# Fitting an antibody to the acidic face of HicB

How do you cover a surface where greasy side chains lie right beside negative charges? Nonpolar groups gain from being shielded from water, but a buried carboxylate pays a price unless it finds a partner. That is the problem at this site on the bacterial antitoxin HicB, where strands, loops and helical surface meet. All the structures and outcomes here are model predictions, and none comes from an experiment.

Here is the target: MKSSAKLNLTAVYEPAPEGGFTCAFEEFPEVFSEGETVEEAEANLLDALRLVLDYHRDEARKRKPAPGSVRHRIELAPA

And here is our starting antibody Fv: VH: QVQLVQSGAEVKKPGASVKVSCKASGYTYTNYKIHWVRQAPGQGLEWMGYIKLYTGRTKYHQNFKDRVTMTRDTSISTAYMELSRLRSDDTAVYYCARNDPILFKEFIIHYWGQGTTVTVSS VL: DIVMSQSPSSLSASVGDRVTITCKSSQSIYISLISKNGLAWYQQKPGKSPKLLIYWASNLESGVPDRFSGSGSGTDFTLTISSLQPEDFATYYCQQNYDGYTFGQGTKLEIK

This is the structural model for those sequences.
Amino acid sequence: MKSSAKLNLTAVYEPAPEGGFTCAFEEFPEVFSEGETVEEAEANLLDALRLVLDYHRDEARKRKPAPGSVRHRIELAPA
Amino acid sequence: QVQLVQSGAEVKKPGASVKVSCKASGYTYTNYKIHWVRQAPGQGLEWMGYIKLYTGRTKYHQNFKDRVTMTRDTSISTAYMELSRLRSDDTAVYYCARNDPILFKEFIIHYWGQGTTVTVSS
Amino acid sequence: DIVMSQSPSSLSASVGDRVTITCKSSQSIYISLISKNGLAWYQQKPGKSPKLLIYWASNLESGVPDRFSGSGSGTDFTLTISSLQPEDFATYYCQQNYDGYTFGQGTKLEIK
């Protein structure tokens, strides 16, 4: 098994009524953000992804795995 | 546990400025919004704007954009709201409030400070 | 600005009653990109800070009793309390987050 895999996500940026952009990943719309420009919105969206992943990682660390469980860290590389 | 602790009550004269602080604690992440919402006596809630604590980027409601300045000091996790050219109808409780940076609630105001009473009278 | 209009402005009810409060936005607050209605409901008791009840129109916040529910989409939204309790006497606000963060004028719920 490879320890790294490439992942592609598609970001969509919609003009907001008051100016700027709302953005989300099409494949993962629970990760979303905003910004005044596409560039800013994208940076904020990537920050939101990191926060969501960090949150889930922290919550997973609190759970006790079943006896005999195996844990592997898999790196996902940008495409 | 998230806590927002605001500075104490203020009494001001018309034409002065007031600066209210909001110290946020009990969090692991820094990329969140601090909103400011005020409530005049016997009135409803009025959203004034927000500042992103990490970046300092602001968004102001049009009714306040000419008189409000929101700032922060990331080293002490504190946001500030300054309202200038005060009028008697600016008498209100001023709340800071924070989004939930977790669970995909970027746009959701969740945690509230205790409020700061600002009284503007001549 | 998106104007949020609540109805009624005040309401008297007895413990055990079913209570319905409505909120109407001046334009749709459905956020198509994320498939969410940008509406929240807050409860506020005298002298206290507001408390989040409902987000995304129908999601119950953790720790909020399940007698509270939200429904609606687009421009028309409803908060329902299925069996009113003594601690539910408060003022209730809807709030949109599609364009800014504007609140409705509030609905004061009083004991009959």

Numbering runs sequentially along each chain, with no antibody scheme. Each variant is made from the best design so far and compared with it, and its replacements carry forward only if it comes out ahead.

## The strand face and the loops over it

We begin with heavy-chain F104→H + light-chain L33→K, which is predicted to bind worse. Heavy-chain F104, in CDR-H3, lies against target E30, F32 and V52. Light-chain L33, in CDR-L1, covers target strand residues V12, E14, T22, C23 and A24. The variant cannot be placed reliably, so we can only infer that making these side chains polar costs nonpolar contact.

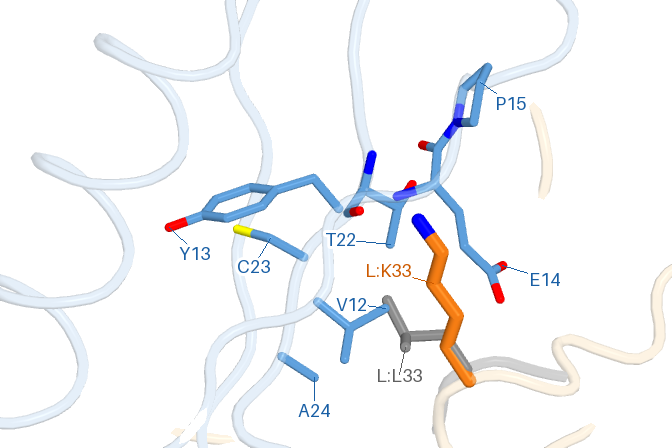
Light-chain L33→K, laid onto the earlier pose near target V12, E14 and T22, with the old side chain gray, the new one orange and the target blue. Each close-up shows one of several predicted models, with close polar atoms joined by dashes; only those that persist from model to model count as bonds in the text.

Next, heavy-chain F107→R + light-chain L33→Y comes out behind in the prediction. Heavy-chain F107, also in CDR-H3, spans target T22, F32, S33 and E34. Arginine might seem suited to that glutamate, but it gives up the aromatic ring, while tyrosine adds bulk nearby. No dependable pose emerges to show which matters.

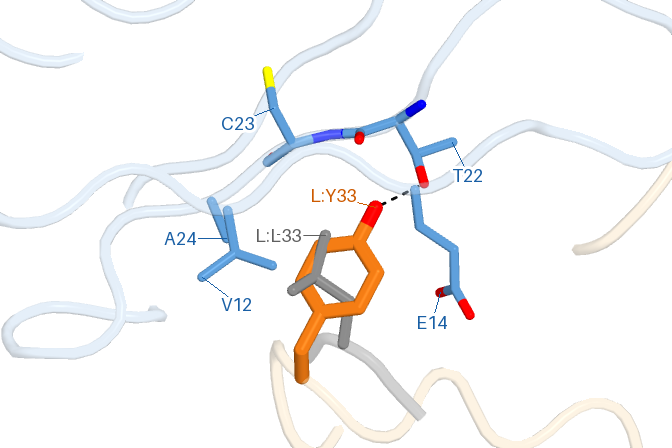
Light-chain L33→Y beside target V12, E14, T22 and A24.

Heavy-chain K59→L + F107→E is expected to hurt. The lysine, in CDR-H2, has no consistent partner at this stage, whereas the new glutamate would put negative charge near target E34. Repulsion and lost packing are plausible causes, though the variant's placement is uncertain.

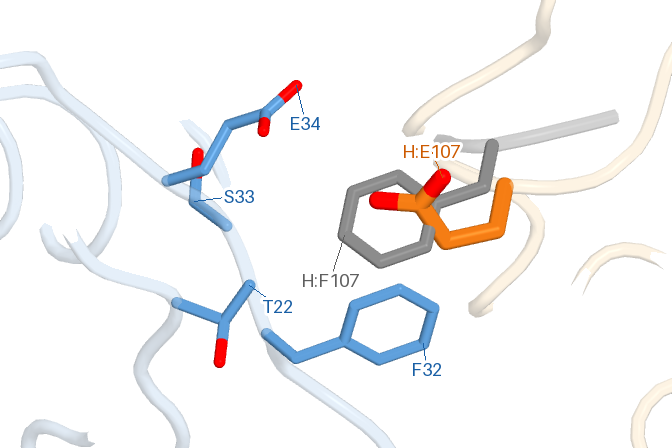
Heavy-chain F107→E with target T22, F32, S33 and E34.

With heavy-chain Y50→H + F104→V, predicted binding is about unchanged. The CDR-H2 tyrosine only grazes target E34, and neither new residue keeps a steady contact. Packing also falls away between heavy-chain R57 and target E40, and between heavy-chain F107 and target T22. The ring at heavy-chain 104 appears dispensable, at least in this pairing.

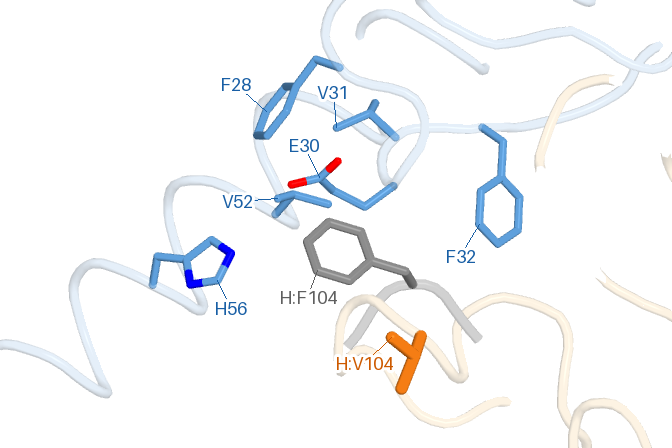
Heavy-chain F104→V near target E30, F32 and V52.

## The helical flank and the neighboring strands

Now take heavy-chain Y29→R, in CDR-H1, which comes out about level. Tyrosine rests against target L51, while arginine instead forms a salt bridge with target D58. Heavy-chain T30 takes over the contact with L51, but CDR-H3 loses some packing against target V52 and Y55. Gains and losses may simply cancel.

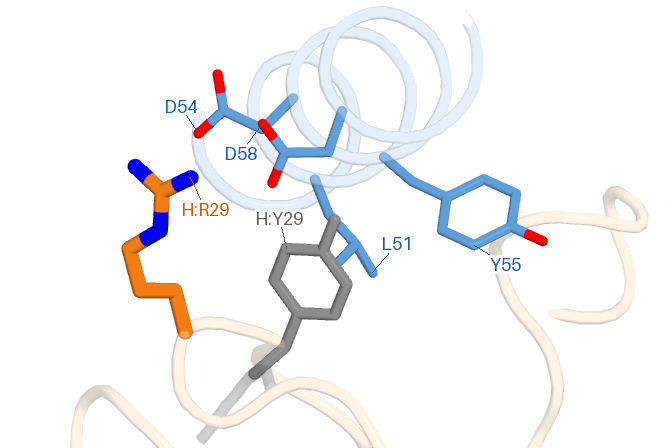
Heavy-chain Y29→R with target L51, Y55 and D58.

Heavy-chain L103→A + light-chain L33→K is computed to be unfavorable. Alanine shortens a CDR-H3 side chain that leans on target Y55, and lysine brings charge to the strand patch. Either could weaken hydrophobic packing, and there is no trustworthy pose to consult.

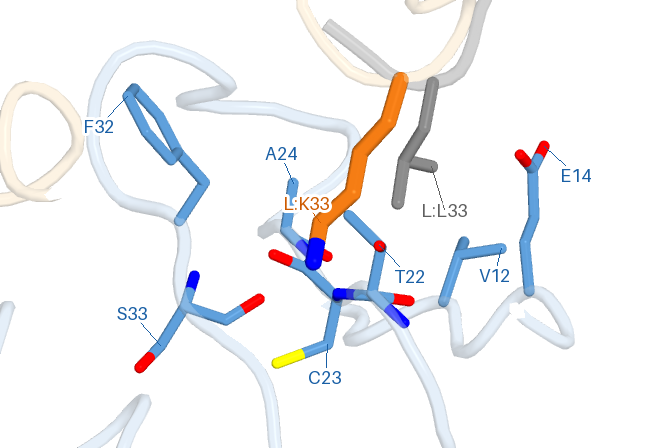
Light-chain L33→K, laid onto the earlier pose near target V12, E14, T22 and A24.

The pair heavy-chain K52→T + light-chain I34→F is predicted to diminish binding. The CDR-H2 lysine just brushes target E34 and N44, and the CDR-L1 isoleucine meets target F32. The new arrangement is unresolved, but removing positive charge near an acid and crowding the target's ring are both possible costs.

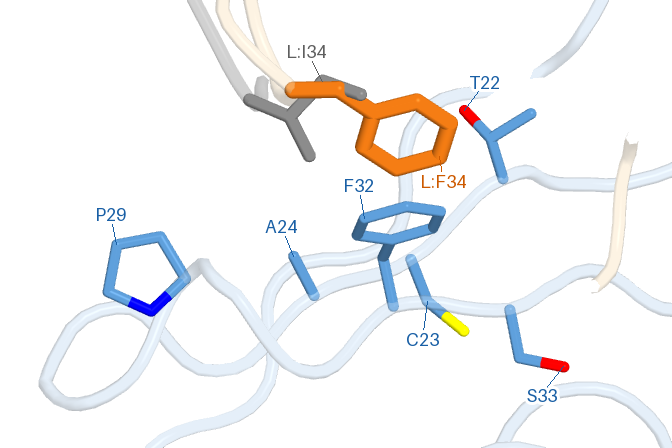
Light-chain I34→F near target A24, P29 and F32.

Heavy-chain Y29→H makes little difference to the prediction. Histidine gives up the tyrosine's contact with target L51 and finds no lasting substitute. Together with the arginine variant, this suggests that the tyrosine contributes little in the starting design.

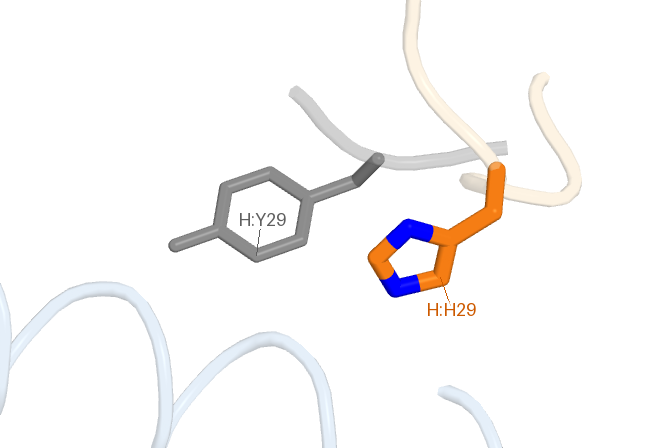
Heavy-chain Y29→H, with the old binder laid onto the new pose and no target residue close enough to draw.

What about light-chain L33→Y alone? It is predicted to bind worse, and here the cost belongs to a single replacement. Leucine fits the patch around target V12, T22 and A24, while tyrosine yields no convincing pose. The likely reading is that a long, rigid ring suits this spot poorly.

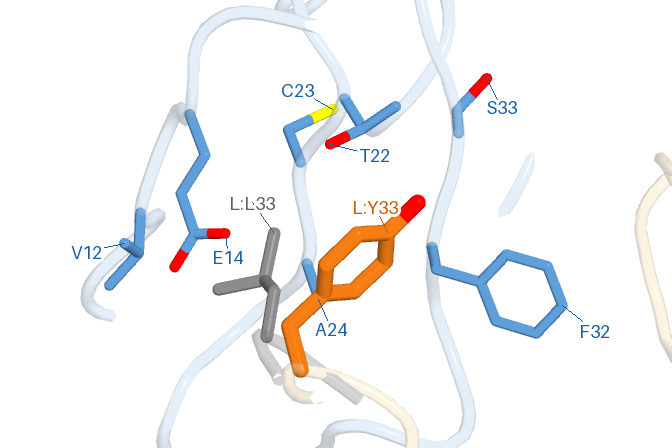
Light-chain L33→Y among target V12, T22, A24 and F32.

## The acidic edge and the heavy-chain loops

Still working from the starting design, we try heavy-chain R57→T, and it is predicted to boost binding. This CDR-H2 arginine forms a salt bridge with target E40, whereas threonine sits against target E36. Elsewhere, heavy-chain N31 gains hydrogen bonds to target E34 and N44, and heavy-chain Y29 reaches target D47. Perhaps the shorter side chain lets the neighboring loop settle in, repaying the lost ion pair. We keep T57.

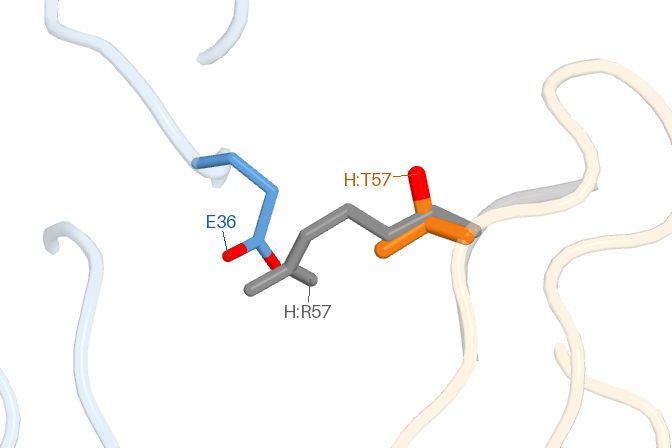
Heavy-chain R57→T beside target E36, with the old binder laid onto the new pose.

On that background, heavy-chain E106→K + F107→L comes out behind in the prediction. Lysine preserves the glutamate's hydrogen bond to target S33 but loses its packing there and against target F32. Leucine reaches only F32 of the strand residues that phenylalanine covers. New heavy-chain contacts appear at target E18, yet the CDR-H1 contacts we just gained disappear, which suggests a shifted fit.

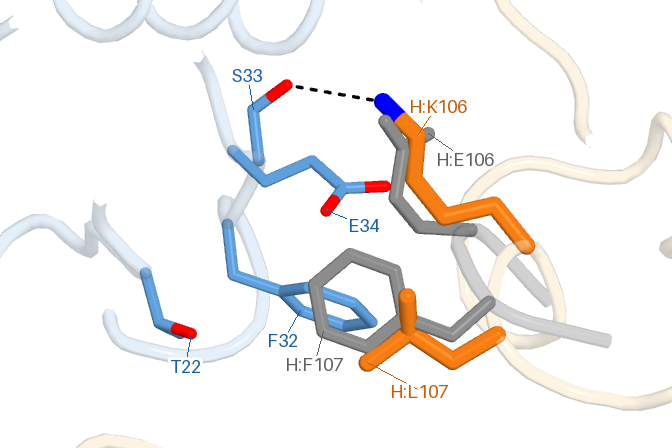
Heavy-chain E106→K + F107→L against target T22, F32, S33 and E34.

Heavy-chain T30→R + F104→M is computed to be favorable. In CDR-H1, threonine hardly reaches the helix. Arginine lies along target A43, N44 and D47, with a hydrogen bond to N44 and a backbone hydrogen bond to D47. Methionine meets target E30 and F32, where phenylalanine by now meets only E30. Either longer reach could outweigh the losses, which include a salt bridge from heavy-chain K59 to target E36. Both replacements carry forward.

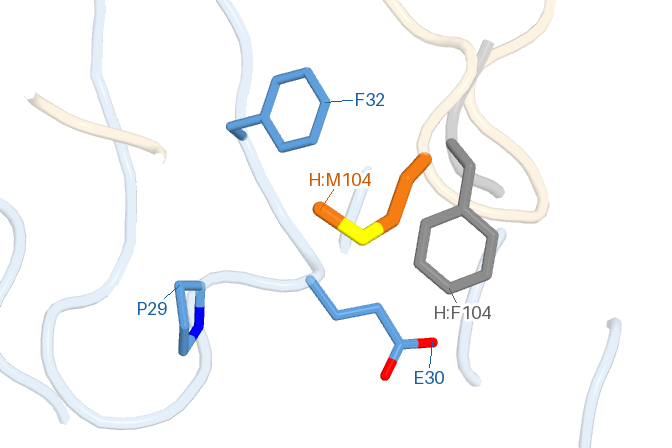
Heavy-chain F104→M beside target P29, E30 and F32.

## The strand patch under CDR-L1

The prediction puts heavy-chain L103→M + light-chain L33→W behind the best design so far. Methionine keeps the contact with target Y55. Tryptophan, however, touches target T22 and F32 and leaves the rest of leucine's patch, while heavy-chain F107 loses target T22 and S33. The large ring may be displacing its neighbor, though this pair does not isolate it.

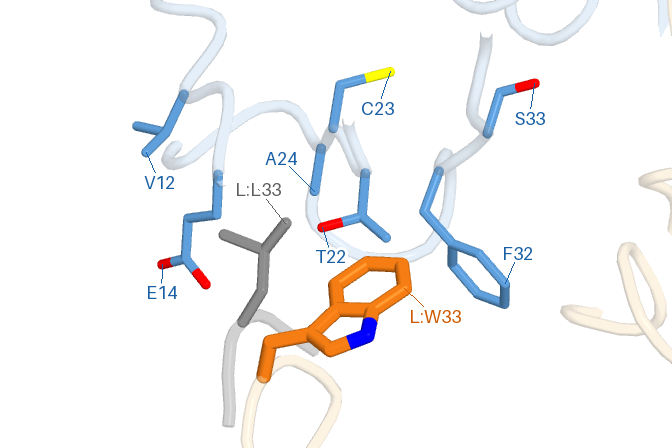
Light-chain L33→W with target V12, T22, A24 and F32.

Heavy-chain K52→V + light-chain L33→T is predicted to bind far worse. In the best design so far, that lysine forms salt bridges with target E34, E36 and E40, and valine loses them all. Threonine gains a hydrogen bond to target E14 but lets go of V12 and A24. Heavy-chain N31 loses its hydrogen bonds too, so both polar and nonpolar losses probably contribute.

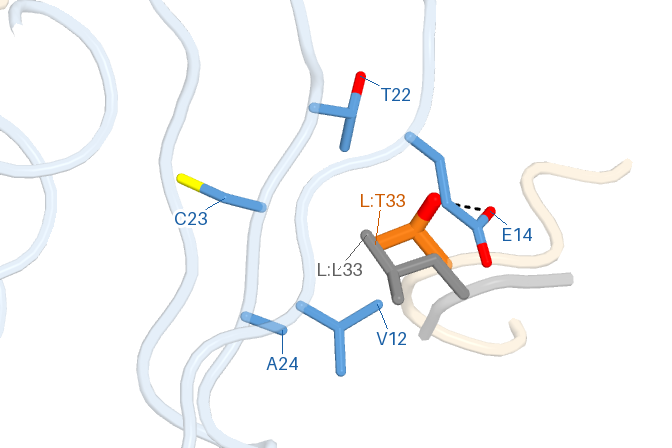
Light-chain L33→T near target V12, E14, T22 and A24.

Heavy-chain F107→H + light-chain L33→K is expected to hurt badly. Lysine does find partners, with a salt bridge to target E14 and a hydrogen bond to T22, but it no longer covers target V12 or C23. Histidine retains only target F32. Apparently the new polar contacts cannot repay the packing lost across these strands.

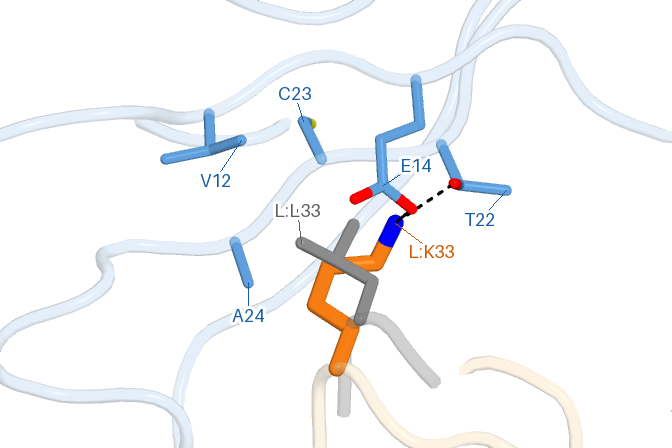
Light-chain L33→K with target E14, T22 and A24.

Then comes heavy-chain E106→Y + light-chain L33→I, computed to be unfavorable. Tyrosine stays against target F32 but loses the hydrogen bond to target S33, and heavy-chain N31 loses its bond to target N44. Isoleucine keeps leucine's patch except for target A24. The cost could lie in the hydrogen bonds, the altered branching, or both.

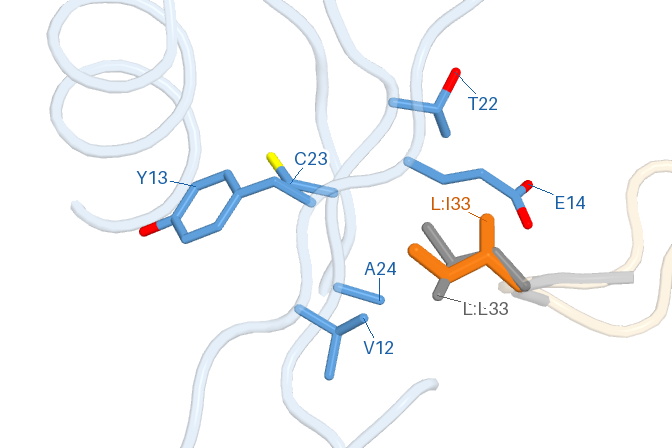
Light-chain L33→I beside target V12, E14, C23 and A24.

## The light-chain rim and the glutamate cluster

Light-chain I31→Y + G100→L is expected to help. In CDR-L1, isoleucine has no steady partner, while tyrosine reaches target T22. In CDR-L3, glycine only skims target E18, and leucine supplies a side chain to rest against it. The salt bridge from heavy-chain K59 to target E36 also returns. Filling unused space at the rim seems a reasonable explanation, and we keep the pair.

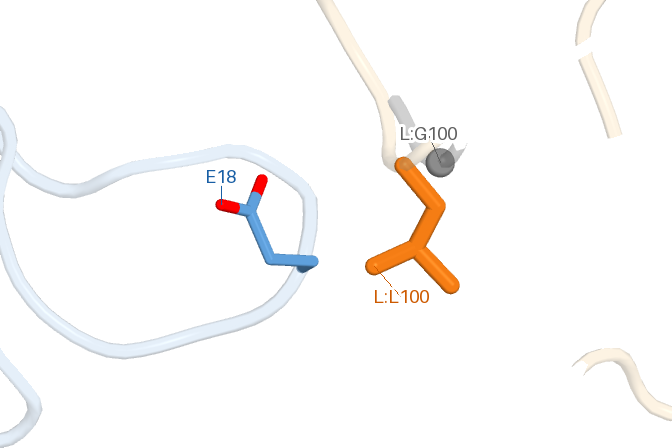
Light-chain G100→L next to target E18.

Heavy-chain K52→E + F107→S comes out far behind in the prediction. The lysine's salt bridges give way to a negative charge near target E40, and serine makes only glancing contact with target F32 and E34. Heavy-chain Y29 also loses its hold on target S33, D47 and A48. Charge repulsion and lost packing probably compound each other.

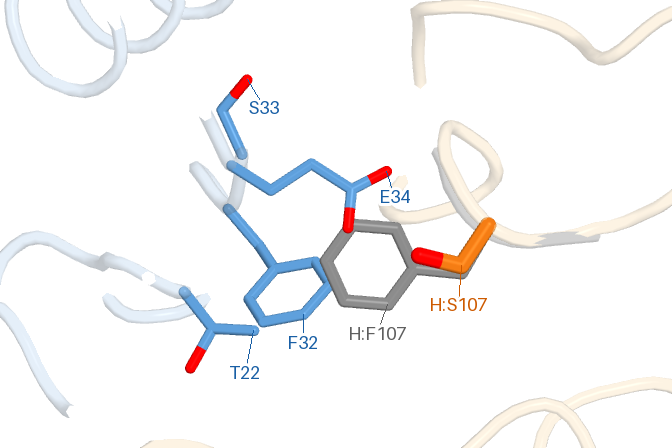
Heavy-chain F107→S with target T22, F32, S33 and E34.

## The whole interface

The best design overall carries heavy-chain T30→R + R57→T + F104→M and light-chain I31→Y + G100→L. It is predicted to bind far better than the start, with moderate confidence in the modelled interface.

Here is its sequence: VH: QVQLVQSGAEVKKPGASVKVSCKASGYTYRNYKIHWVRQAPGQGLEWMGYIKLYTGTTKYHQNFKDRVTMTRDTSISTAYMELSRLRSDDTAVYYCARNDPILMKEFIIHYWGQGTTVTVSS VL: DIVMSQSPSSLSASVGDRVTITCKSSQSIYYSLISKNGLAWYQQKPGKSPKLLIYWASNLESGVPDRFSGSGSGTDFTLTISSLQPEDFATYYCQQNYDLYTFGQGTKLEIK

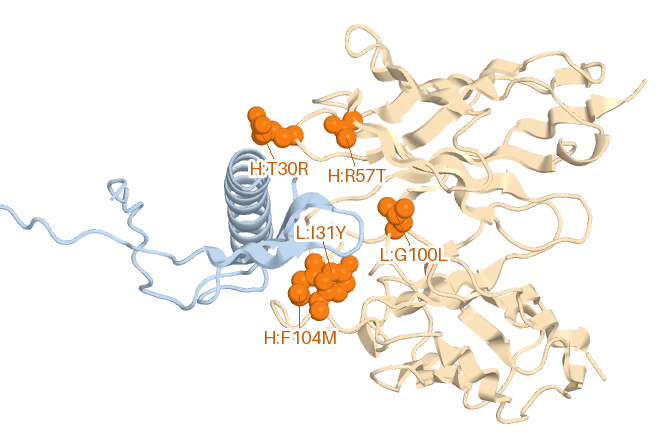
The final complex, with the target pale blue, the binder pale orange and side chains that differ from the start as orange spheres.

So what does this target want? Over the strands, the predictions favor leucine at light-chain 33 and phenylalanine at heavy-chain 107. Every variant that changes either falls behind, although only light-chain L33→Y is tested alone. Beside them, they favor lysine at heavy-chain 52, facing target E34, E36 and E40, and glutamate at heavy-chain 106, against target F32 and S33, both on evidence from paired replacements.

Around that center, they favor a small threonine at heavy-chain 57, even at the price of a salt bridge. They also favor side chains that extend the contact: arginine at heavy-chain 30 together with methionine at 104, and tyrosine at light-chain 31 together with leucine at 100. Heavy-chain 29 is tolerant, at least in the starting design.

The predictions argue against charge or large rings at light-chain 33, against giving up the phenyl ring at heavy-chain 107, and against pointing an acid at the target's glutamates. Even on this acidic surface, they favor positive charge only where it leaves the hydrophobic cover of the strands in place.